The binder, an antibody Fv, covers a patch of helices and an adjoining loop on its target, a globin domain-containing protein. This surface mixes exposed hydrophobic side chains with polar and charged ones, including several arginines.

Target sequence: MEDLHLTSEEKDMIKRSWKVLQKNLNQTAICIFEMIFTQSPDAKQLFPFMRISQSTKSREMEFHALRFMQVLESVVKFLNDPTMLNPLCDNLGRIHGRLSETRGFRTHHWSVFVECTLFHLRRVLAKENEFSELQLLDQTILCWRSILLALIERMKKFDEAPIVLLRAFSTH

Starting heavy and light chains: VH: QVQLQESGPGLVAPSQSLSITCTVSGFSLTDDDVNWVRQPPGKGLEWLGMIDDGGSTNYNSALKSRLSISKDNSKSQVFLKMNSLHTDDTARYYCAREDQLVLDYWGQGTTLTVSS VL: DIVLTQSPASLSASVGETVTITCRASGNIFFNLAWYQQKQGKSPQLLVYYASNLADGVPSRFSGSGSGTQYSLKINSLQPEDFGSYYCQHSLFYPYTFGGGTKLEIK

A model of the two together, with the target as the first chain:
């Protein structure tokens, strides 16, 4: 997260937008994952459910949606010291490394994830009077894009780590 | 049905070495990680270390100079070695499968007594 | 290394009561906390993963909660089979660590 450089104004945009987004957090996250799976149906294989869980398909989506929103909440909490998120990003990177070569993960899956997330963040924010001006809305979404790209860049370090370490997570 | 079973020497003298074998079935060691945990009599659980599906290891910080974990994928066996045993190493030793950072299946454990 | 501090170390309660066990981490573990139950003479068994998700077969009277450095396991309407020891464990990064445990005795 060392590459995330937000101004004080940009941090304020993120905090204000988060107050709006958290009102319907679970529903927004569910919409994001539904769109990801519609845009890239092969992405379903990248989100394996815990083998220890008695989950229906809808409960599994709710679980992943909840975990995603917990990550975003943590980012907002540590905007002033984003390197505090490095252990979280590395943990998520270890989990994602298991999906790389063995489940057909490709670079477009990151792009689909980013674009579907930003689409729904924009959709929710655009309904609020505070974000009704297009320039402010666009600037706010660009800040969220920077955050998502920084998270992904940190997590990708496990895809490019020595094959010996990543083989543990990606066997088939 | 996932199963793990530990086997070891039972009784060992101080300063000698421990070797415990974890035999697994119902999953492949090329797919999942295995962790080692011990429990001294009447005390809590202590994480010892792990070996991942690729053979990389991580160890308890206080014990790592004495610990070695290895495996034989073709025999479905994981091995725990500990050198320079003390009476404080008396414990029940478990192996457990790790699935997505969680220890979901545990063996029954095997007791090691370190006594002169 | 993350140190997990469980409290109480032991506790006695009657059937039908509600009990809460706490686990405090020395640093933020971002929901990477599991709870295990160990009945006398048995191996540990997973109860809760990722702070709040019940493992398969765990009764709904168990619930996990918490965030950051503070986590809890709650047992509503305590049953005789709930007697035993409970351990929290973090999996944020290596080494993993366990809390000191909580022994639950039924009156």
């Amino acid at each position: 997260m060392e590459d995330l450089h937000l101004t004080s104004e940009e941090k304020d945009m993120i905090k204000r937008s988060w107050k709006v987004l958290q009102k319907n957090l679970n529903q927004t996250a569910i919409c994001i994952f539904e769109m990801i799976f519609t845009q890239s149906p092969d992405a379903k294989q990248l989100f394996p459910f815990m083998r220890i869980s008695q989950s229906t398909k809808s409960r599994e989506m709710e679980f992943h949606a909840l975990r995603f929103m917990q990550v975003l909440e943590s980012v907002v909490k540590f905007l002033n010291d984003p390197t505090m998120l490095n252990p979280l990003c590395d943990n998520l990177g270890r989990i994602h490394g298991r999906l790389s070569e063995t489940r057909g993960f490709r670079t477009h899956h990151w792009s689909v994830f980013v674009e579907c997330t930003l689409f729904h963040l924009r959709r929710v924010l655009a309904k609020e009077n505070e974000f009704s001006e297009l320039q402010l809305l666009d600037q706010t979404i660009l800040c969220w894009r920077s955050i998502l790209l920084a998270l992904i860049e940190r997590m990708k370090k496990f895809d490019e780590a020595p094959i010996v370490l990543l083989r543990a997570f990606s066997t088939h | 049905q996932v199963q793990l079973q530990e086997s070891g020497p039972g009784l060992v003298a101080p300063s000698q070495s421990l070797s415990i074998t974890c035999t697994v079935s119902g999953f492949s060691l090329t797919d999942d990680d295995v962790n080692w945990v011990r429990q001294p009599p009447g005390k809590g659980l202590e994480w010892l270390g792990m070996i991942d599906d690729g053979g990389s290891t991580n160890y308890n910080s206080a014990l790592k100079s004495r610990l070695s974990i290895s495996k034989d994928n073709s025999k479905s066996q994981v091995f725990l070695k500990m050198n320079s045993l003390h009476t404080d190493d008396t414990a029940r030793y478990y192996c457990a499968r790790e699935d997505q950072l969680v220890l979901d299946y545990w063996g029954q454990g095997t007791t090691l007594t370190v006594s002169s | 290394d993350i140190v997990l501090t469980q409290s109480p170390a032991s506790l006695s309660a009657s059937v039908g009561e509600t009990v809460t066990i706490t686990c405090r981490a020395s640093g933020n573990i971002f929901f990477n906390l599991a709870w295990y139950q160990q009945k006398q003479g048995k191996s540990p068994q997973l109860l809760v993963y990722y702070a709040s998700n019940l493992a398969d077969g765990v009764p709904s009277r168990f619930s996990g909660s918490g965030s950051g450095t503070q986590y809890s396991l709650k047992i509503n309407s305590l049953q005789p089979e709930d007697f035993g020891s409970y351990y929290c464990q973090h999996s944020l990064f290596y080494p993993y660590t366990f809390g000191g445990g909580t022994k639950l005795e039924i009156k």

Binder residues are labelled heavy or light, and numbering runs sequentially along each chain, without an antibody scheme. All structures and outcomes here are computed predictions, untested by experiment. Each variant is built on, and compared with, the best design so far, called the parent sequence.

## Light position 92

Light L92, in CDR-L3, rests against target P87 and N91, with backbone hydrogen bonds to target N91 and R94. What does light L92->F do?

The variant ranks far worse and is dropped. No reliable pose emerges, but a plausible inference is that the rigid ring fits poorly where the backbone must approach the target closely.

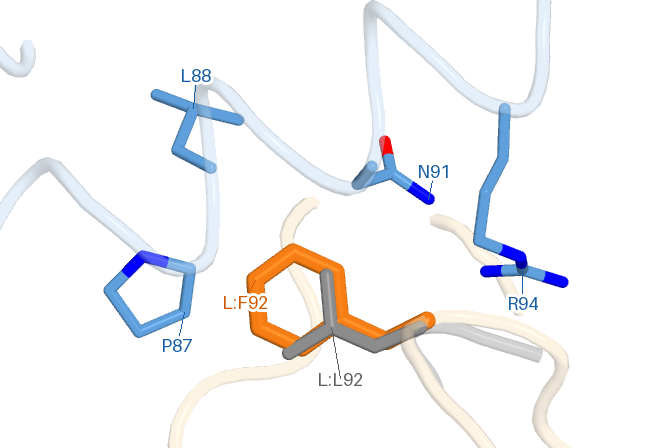
Light L92->F beside target P87, L88, N91 and R94, with the old side chain gray, the new one orange and the target's residues blue. The close-ups each come from a single predicted structure, whose polar contacts are dashed; the text goes by what most predictions agree on, which may be fewer bonds.

## CDR-H2 and CDR-L1

Heavy D53 grazes target R98 and R167, while heavy S56 has no consistent partner. Light F30 lies against target S74, F78 and L88, and light F31 against target Q70. How do heavy D53->G and S56->G fare with light F30->Y and F31->W?

A much weaker binder is expected, so the parent sequence stays. The variant cannot be placed with confidence. Glycines may loosen the heavy loop, or larger rings may crowd the interface.

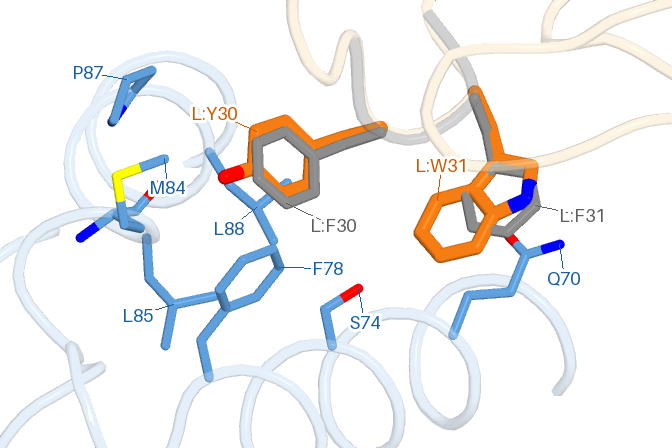
Light F30->Y and F31->W, laid onto the earlier design's pose, near target Q70, S74, F78 and L88.

## Charges and hydrophobic groups

Heavy D33 forms a salt bridge with target R98. Heavy L101 meets target I95, light Y49 target F63, and light F93 target P87. What follows from heavy D33->F and L101->I with light Y49->K and F93->I?

This variant ranks worse and is set aside. In a shifted pose, heavy I101 still meets target I95, but heavy F33 only brushes target R94, light K49 hardly reaches target F63, and light I93 has no stable contact. Gains elsewhere, at target Q70, F78 and R94, apparently fail to repay the lost salt bridge and aromatic packing.

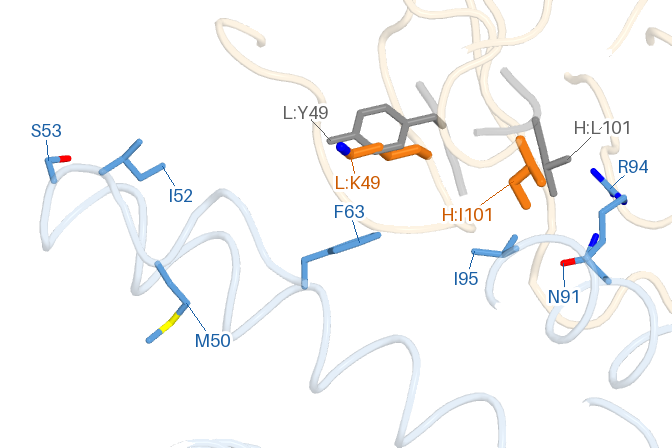
Heavy L101->I and light Y49->K, with target M50, F63, N91 and I95.

## Redistributing aromatic rings

Light Y50 leans on target F63 and R67, while heavy D33, heavy L101 and light F93 engage target R98, I95 and P87, respectively. What if heavy D33->G and L101->F join light Y50->Q and F93->L?

The combination ranks far worse and is discarded. It has no dependable pose. Removing an acid and established ring contacts could be costly, though no single replacement can be blamed.

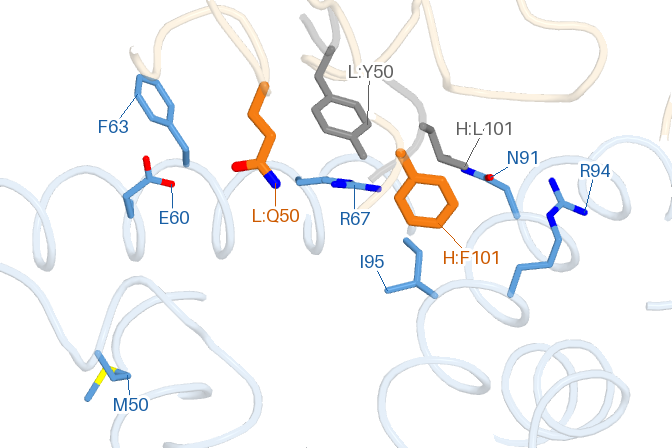
Heavy L101->F and light Y50->Q, with target F63, R67, N91 and I95.

## Heavy position 54

Heavy G54, in CDR-H2, only skims target R167. How does heavy G54->R compare?

It ranks better and enters the parent sequence. The arginine merely brushes target G97 and R98, while heavy Q100 gains a hydrogen bond to the backbone of target P48. The benefit may be indirect, since the arginine's own contacts explain little.

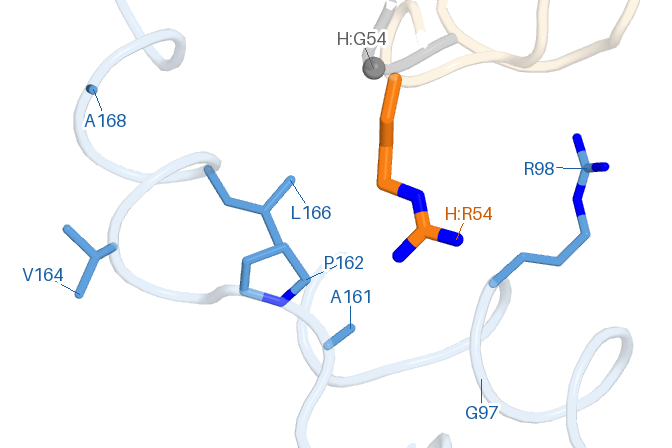
Heavy G54->R near target G97 and R98.

## Light position 94

Light Y94, in CDR-L3, lies against target R94. What is the effect of light Y94->I?

The variant is expected to be a much weaker binder, and tyrosine stays. No trustworthy pose is found. A flat ring may support arginine's guanidinium group in a way that branched isoleucine cannot.

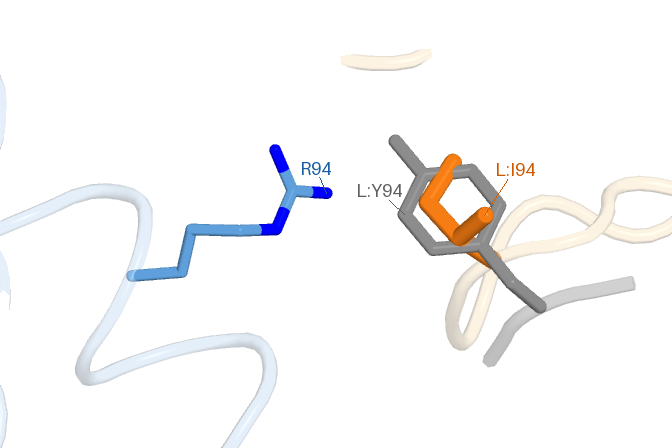
Light Y94->I beside target R94.

## Light position 55

Light A55, in CDR-L2, just reaches I52 in the target's loop. What happens with light A55->V?

A stronger binder is expected, and the replacement is carried forward. Both light V55 and heavy Y105 now sit against target I52, although light L46 loses that contact and heavy Q100 loses its hydrogen bond to target P48. Valine's extra methyl groups probably cover the hydrophobic isoleucine more fully.

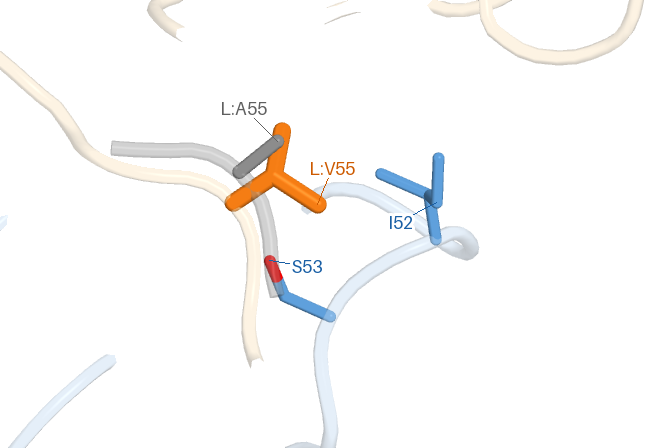
Light A55->V beside target I52 and S53.

## Heavy loops and CDR-L3

Heavy D99, in CDR-H3, lies along target R51, pairing with its charge and hydrogen bonding to its backbone. Heavy R54 grazes target G97 and R98. Light L92 engages target P87, N91 and R94, and light F93 also meets target P87. Where do heavy R54->G and D99->S with light L92->F and F93->S lead?

They rank far worse, and none is kept. The pose is uncertain. Light L92->F was already damaging alone, so the cost of removing the acid cannot be separated out.

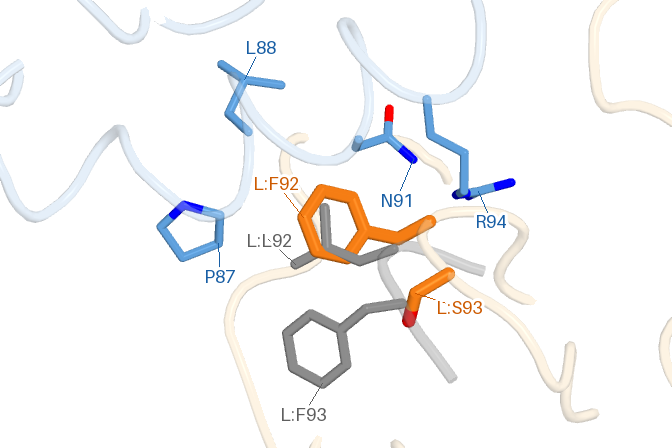
Light L92->F and F93->S, with target P87, L88, N91 and R94.

## Heavy position 100

Heavy Q100, in CDR-H3, contacts target P48 and M50. What does heavy Q100->M bring?

The ranking is about the same, so the parent sequence retains glutamine. Methionine keeps those partners and adds target F49 and F63. Elsewhere, heavy D99 reaches target M50 and light D56 reaches target Q54. The hydrophobic surroundings seem to accept methionine, but the added contacts yield no clear advantage.

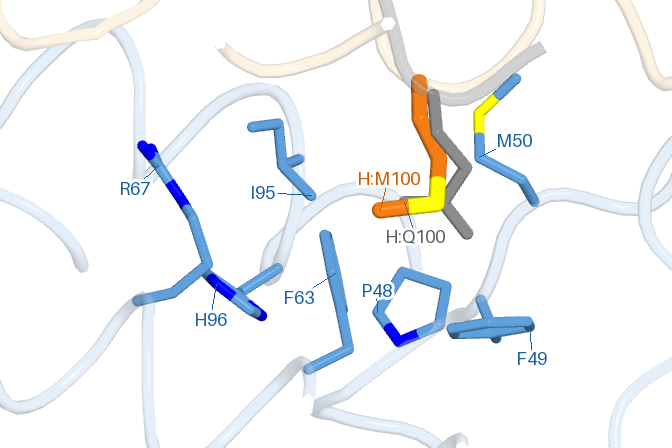
Heavy Q100->M among target P48, F49, M50 and F63.

## Light position 49

Light Y49, a framework residue, presses against target M50 and F63 and hydrogen bonds to target S53. How does light Y49->H fare?

It ranks far worse and is rejected. The pose moves, putting histidine against target H172. Heavy R54 gains a salt bridge to target E101, but target R51 loses its salt bridge with heavy D32 and its backbone hydrogen bond with heavy D99. Tyrosine's larger ring and hydroxyl probably help seat the binder on the target's loop.

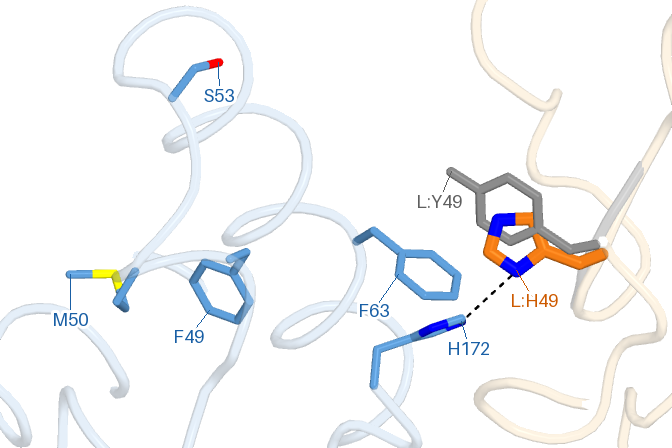
Light Y49->H, with target M50, S53, F63 and H172.

## CDR-L2 and heavy position 99

Light S52 skims target L66, light N53 meets target F63, light V55 covers target I52, and heavy D99 holds target R51. What comes of heavy D99->E with light S52->F, N53->W and V55->G?

The prediction is a much weaker binder, leaving the parent sequence unchanged. Light F52 contacts target L66, and light W53 spreads over target R59, E62, F63 and L66. However, the pose shifts: heavy E99 only grazes target P48, light G55 disengages, and other contacts with target M50, R51 and I52 disappear. Losing the loop likely outweighs the new helix packing.

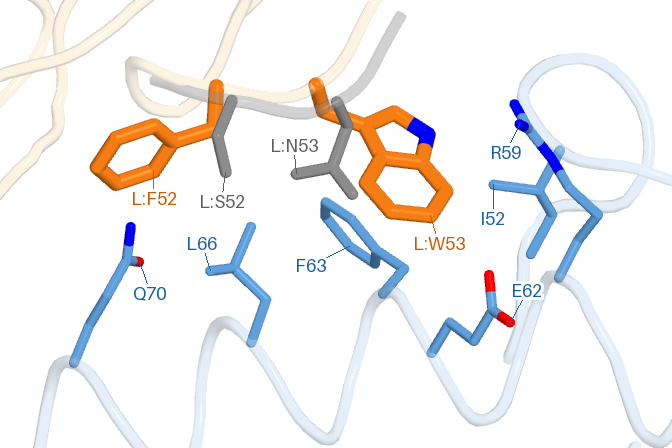
Light N53->W and S52->F, with target R59, E62, F63 and L66.

## Light position 53

Light N53, in CDR-L2, rests on target F63. What does light N53->S do?

The variant ranks roughly level with the parent sequence and is not adopted. Serine makes only glancing contact with target F63 and L66, suggesting that asparagine's packing contributes little.

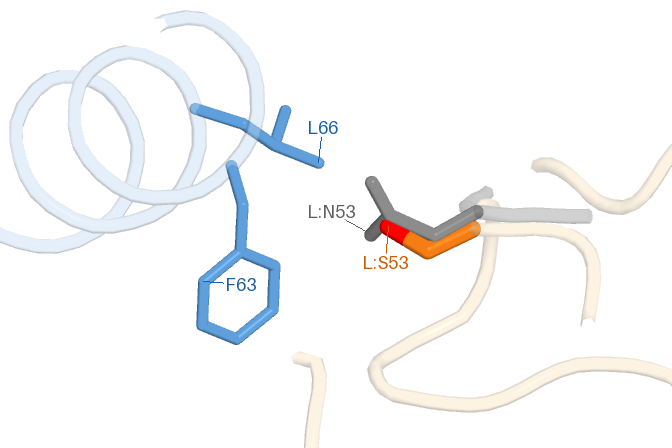
Light N53->S beside target F63 and L66.

## Light position 30

Light F30, in CDR-L1, nestles among target S74, F78 and L88. What happens with light F30->Y alone?

It ranks far worse, so phenylalanine remains. No convincing pose results. The added hydroxyl may be crowded or poorly satisfied in this largely hydrophobic site, which could also account for the earlier variant containing it.

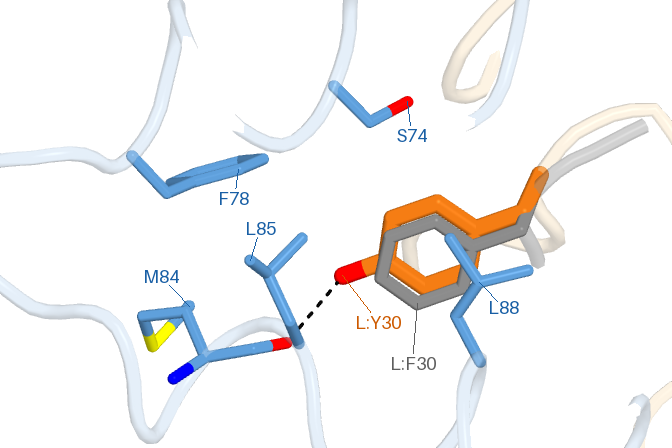
Light F30->Y among target S74, F78, L85 and L88.

## CDR-H2 and CDR-H3

Heavy D52 brushes target R98, with which heavy D53 now forms a salt bridge. Heavy Q100 meets target P48 and M50, and heavy L101 meets target I95. How do heavy D52->E, D53->S, Q100->M and L101->Q fare together?

The variant ranks better and becomes the parent sequence. Heavy E52 still brushes target R98, and heavy S53 hydrogen bonds to it. Heavy M100 fits against target P48, M50, F63 and I95. Heavy Q101 keeps the contact with target I95 and adds a hydrogen bond to target N91. Elsewhere, light Y50 gains a backbone hydrogen bond with target Q70, and light N53 meets target L66.

Glutamine may suit this boundary between polar and hydrophobic surface, but the credit belongs to the whole set. Methionine alone made no clear difference.

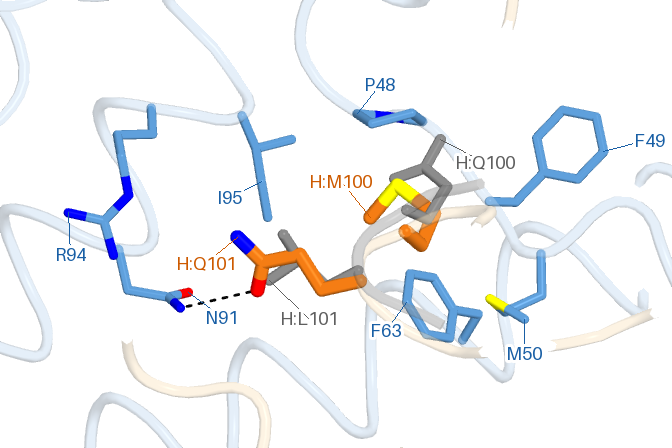
Heavy Q100->M and L101->Q, with target P48, M50, F63, N91 and I95.

## What the target favors

The best design overall ranks far better than the start. It carries heavy D52->E, D53->S, G54->R, Q100->M and L101->Q, plus light A55->V.

Its sequence: VH: QVQLQESGPGLVAPSQSLSITCTVSGFSLTDDDVNWVRQPPGKGLEWLGMIESRGSTNYNSALKSRLSISKDNSKSQVFLKMNSLHTDDTARYYCAREDMQVLDYWGQGTTLTVSS VL: DIVLTQSPASLSASVGETVTITCRASGNIFFNLAWYQQKQGKSPQLLVYYASNLVDGVPSRFSGSGSGTQYSLKINSLQPEDFGSYYCQHSLFYPYTFGGGTKLEIK

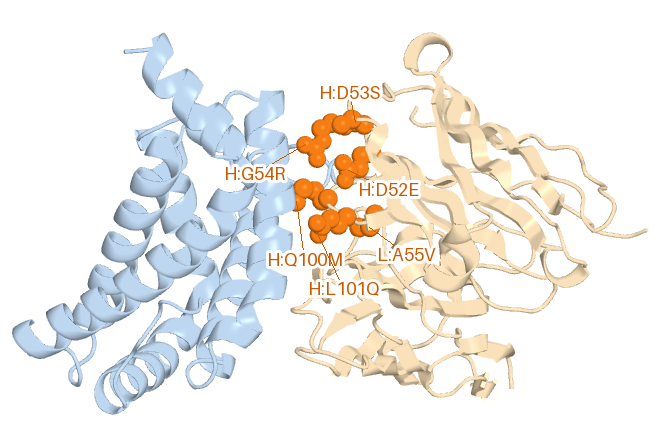
The whole final complex, with the target pale blue, the binder pale orange and side chains that differ from the start as orange spheres.

At the target's loop, the predictions favor aspartates at heavy 32 and 99 facing target R51, a compact hydrophobic valine at light 55 against target I52, and tyrosine at light 49 spanning target M50, S53 and nearby F63.

Along the helices, they favor keeping light F30 by target F78 and L88, light Y50 on target F63 and R67, and light L92 and Y94 near target N91 and R94. Around target R98, the preferred design keeps acidic heavy D33, while heavy R54 pairs with target E101. Heavy E52, S53, M100 and Q101 are favored as a group, combining hydrophobic packing with hydrogen bonds. Light 53 tolerates a smaller polar side chain.

The predictions argue against tyrosine at light 30, histidine at light 49, phenylalanine at light 92 and isoleucine at light 94, and against combinations that gain helix packing while giving up the target's loop.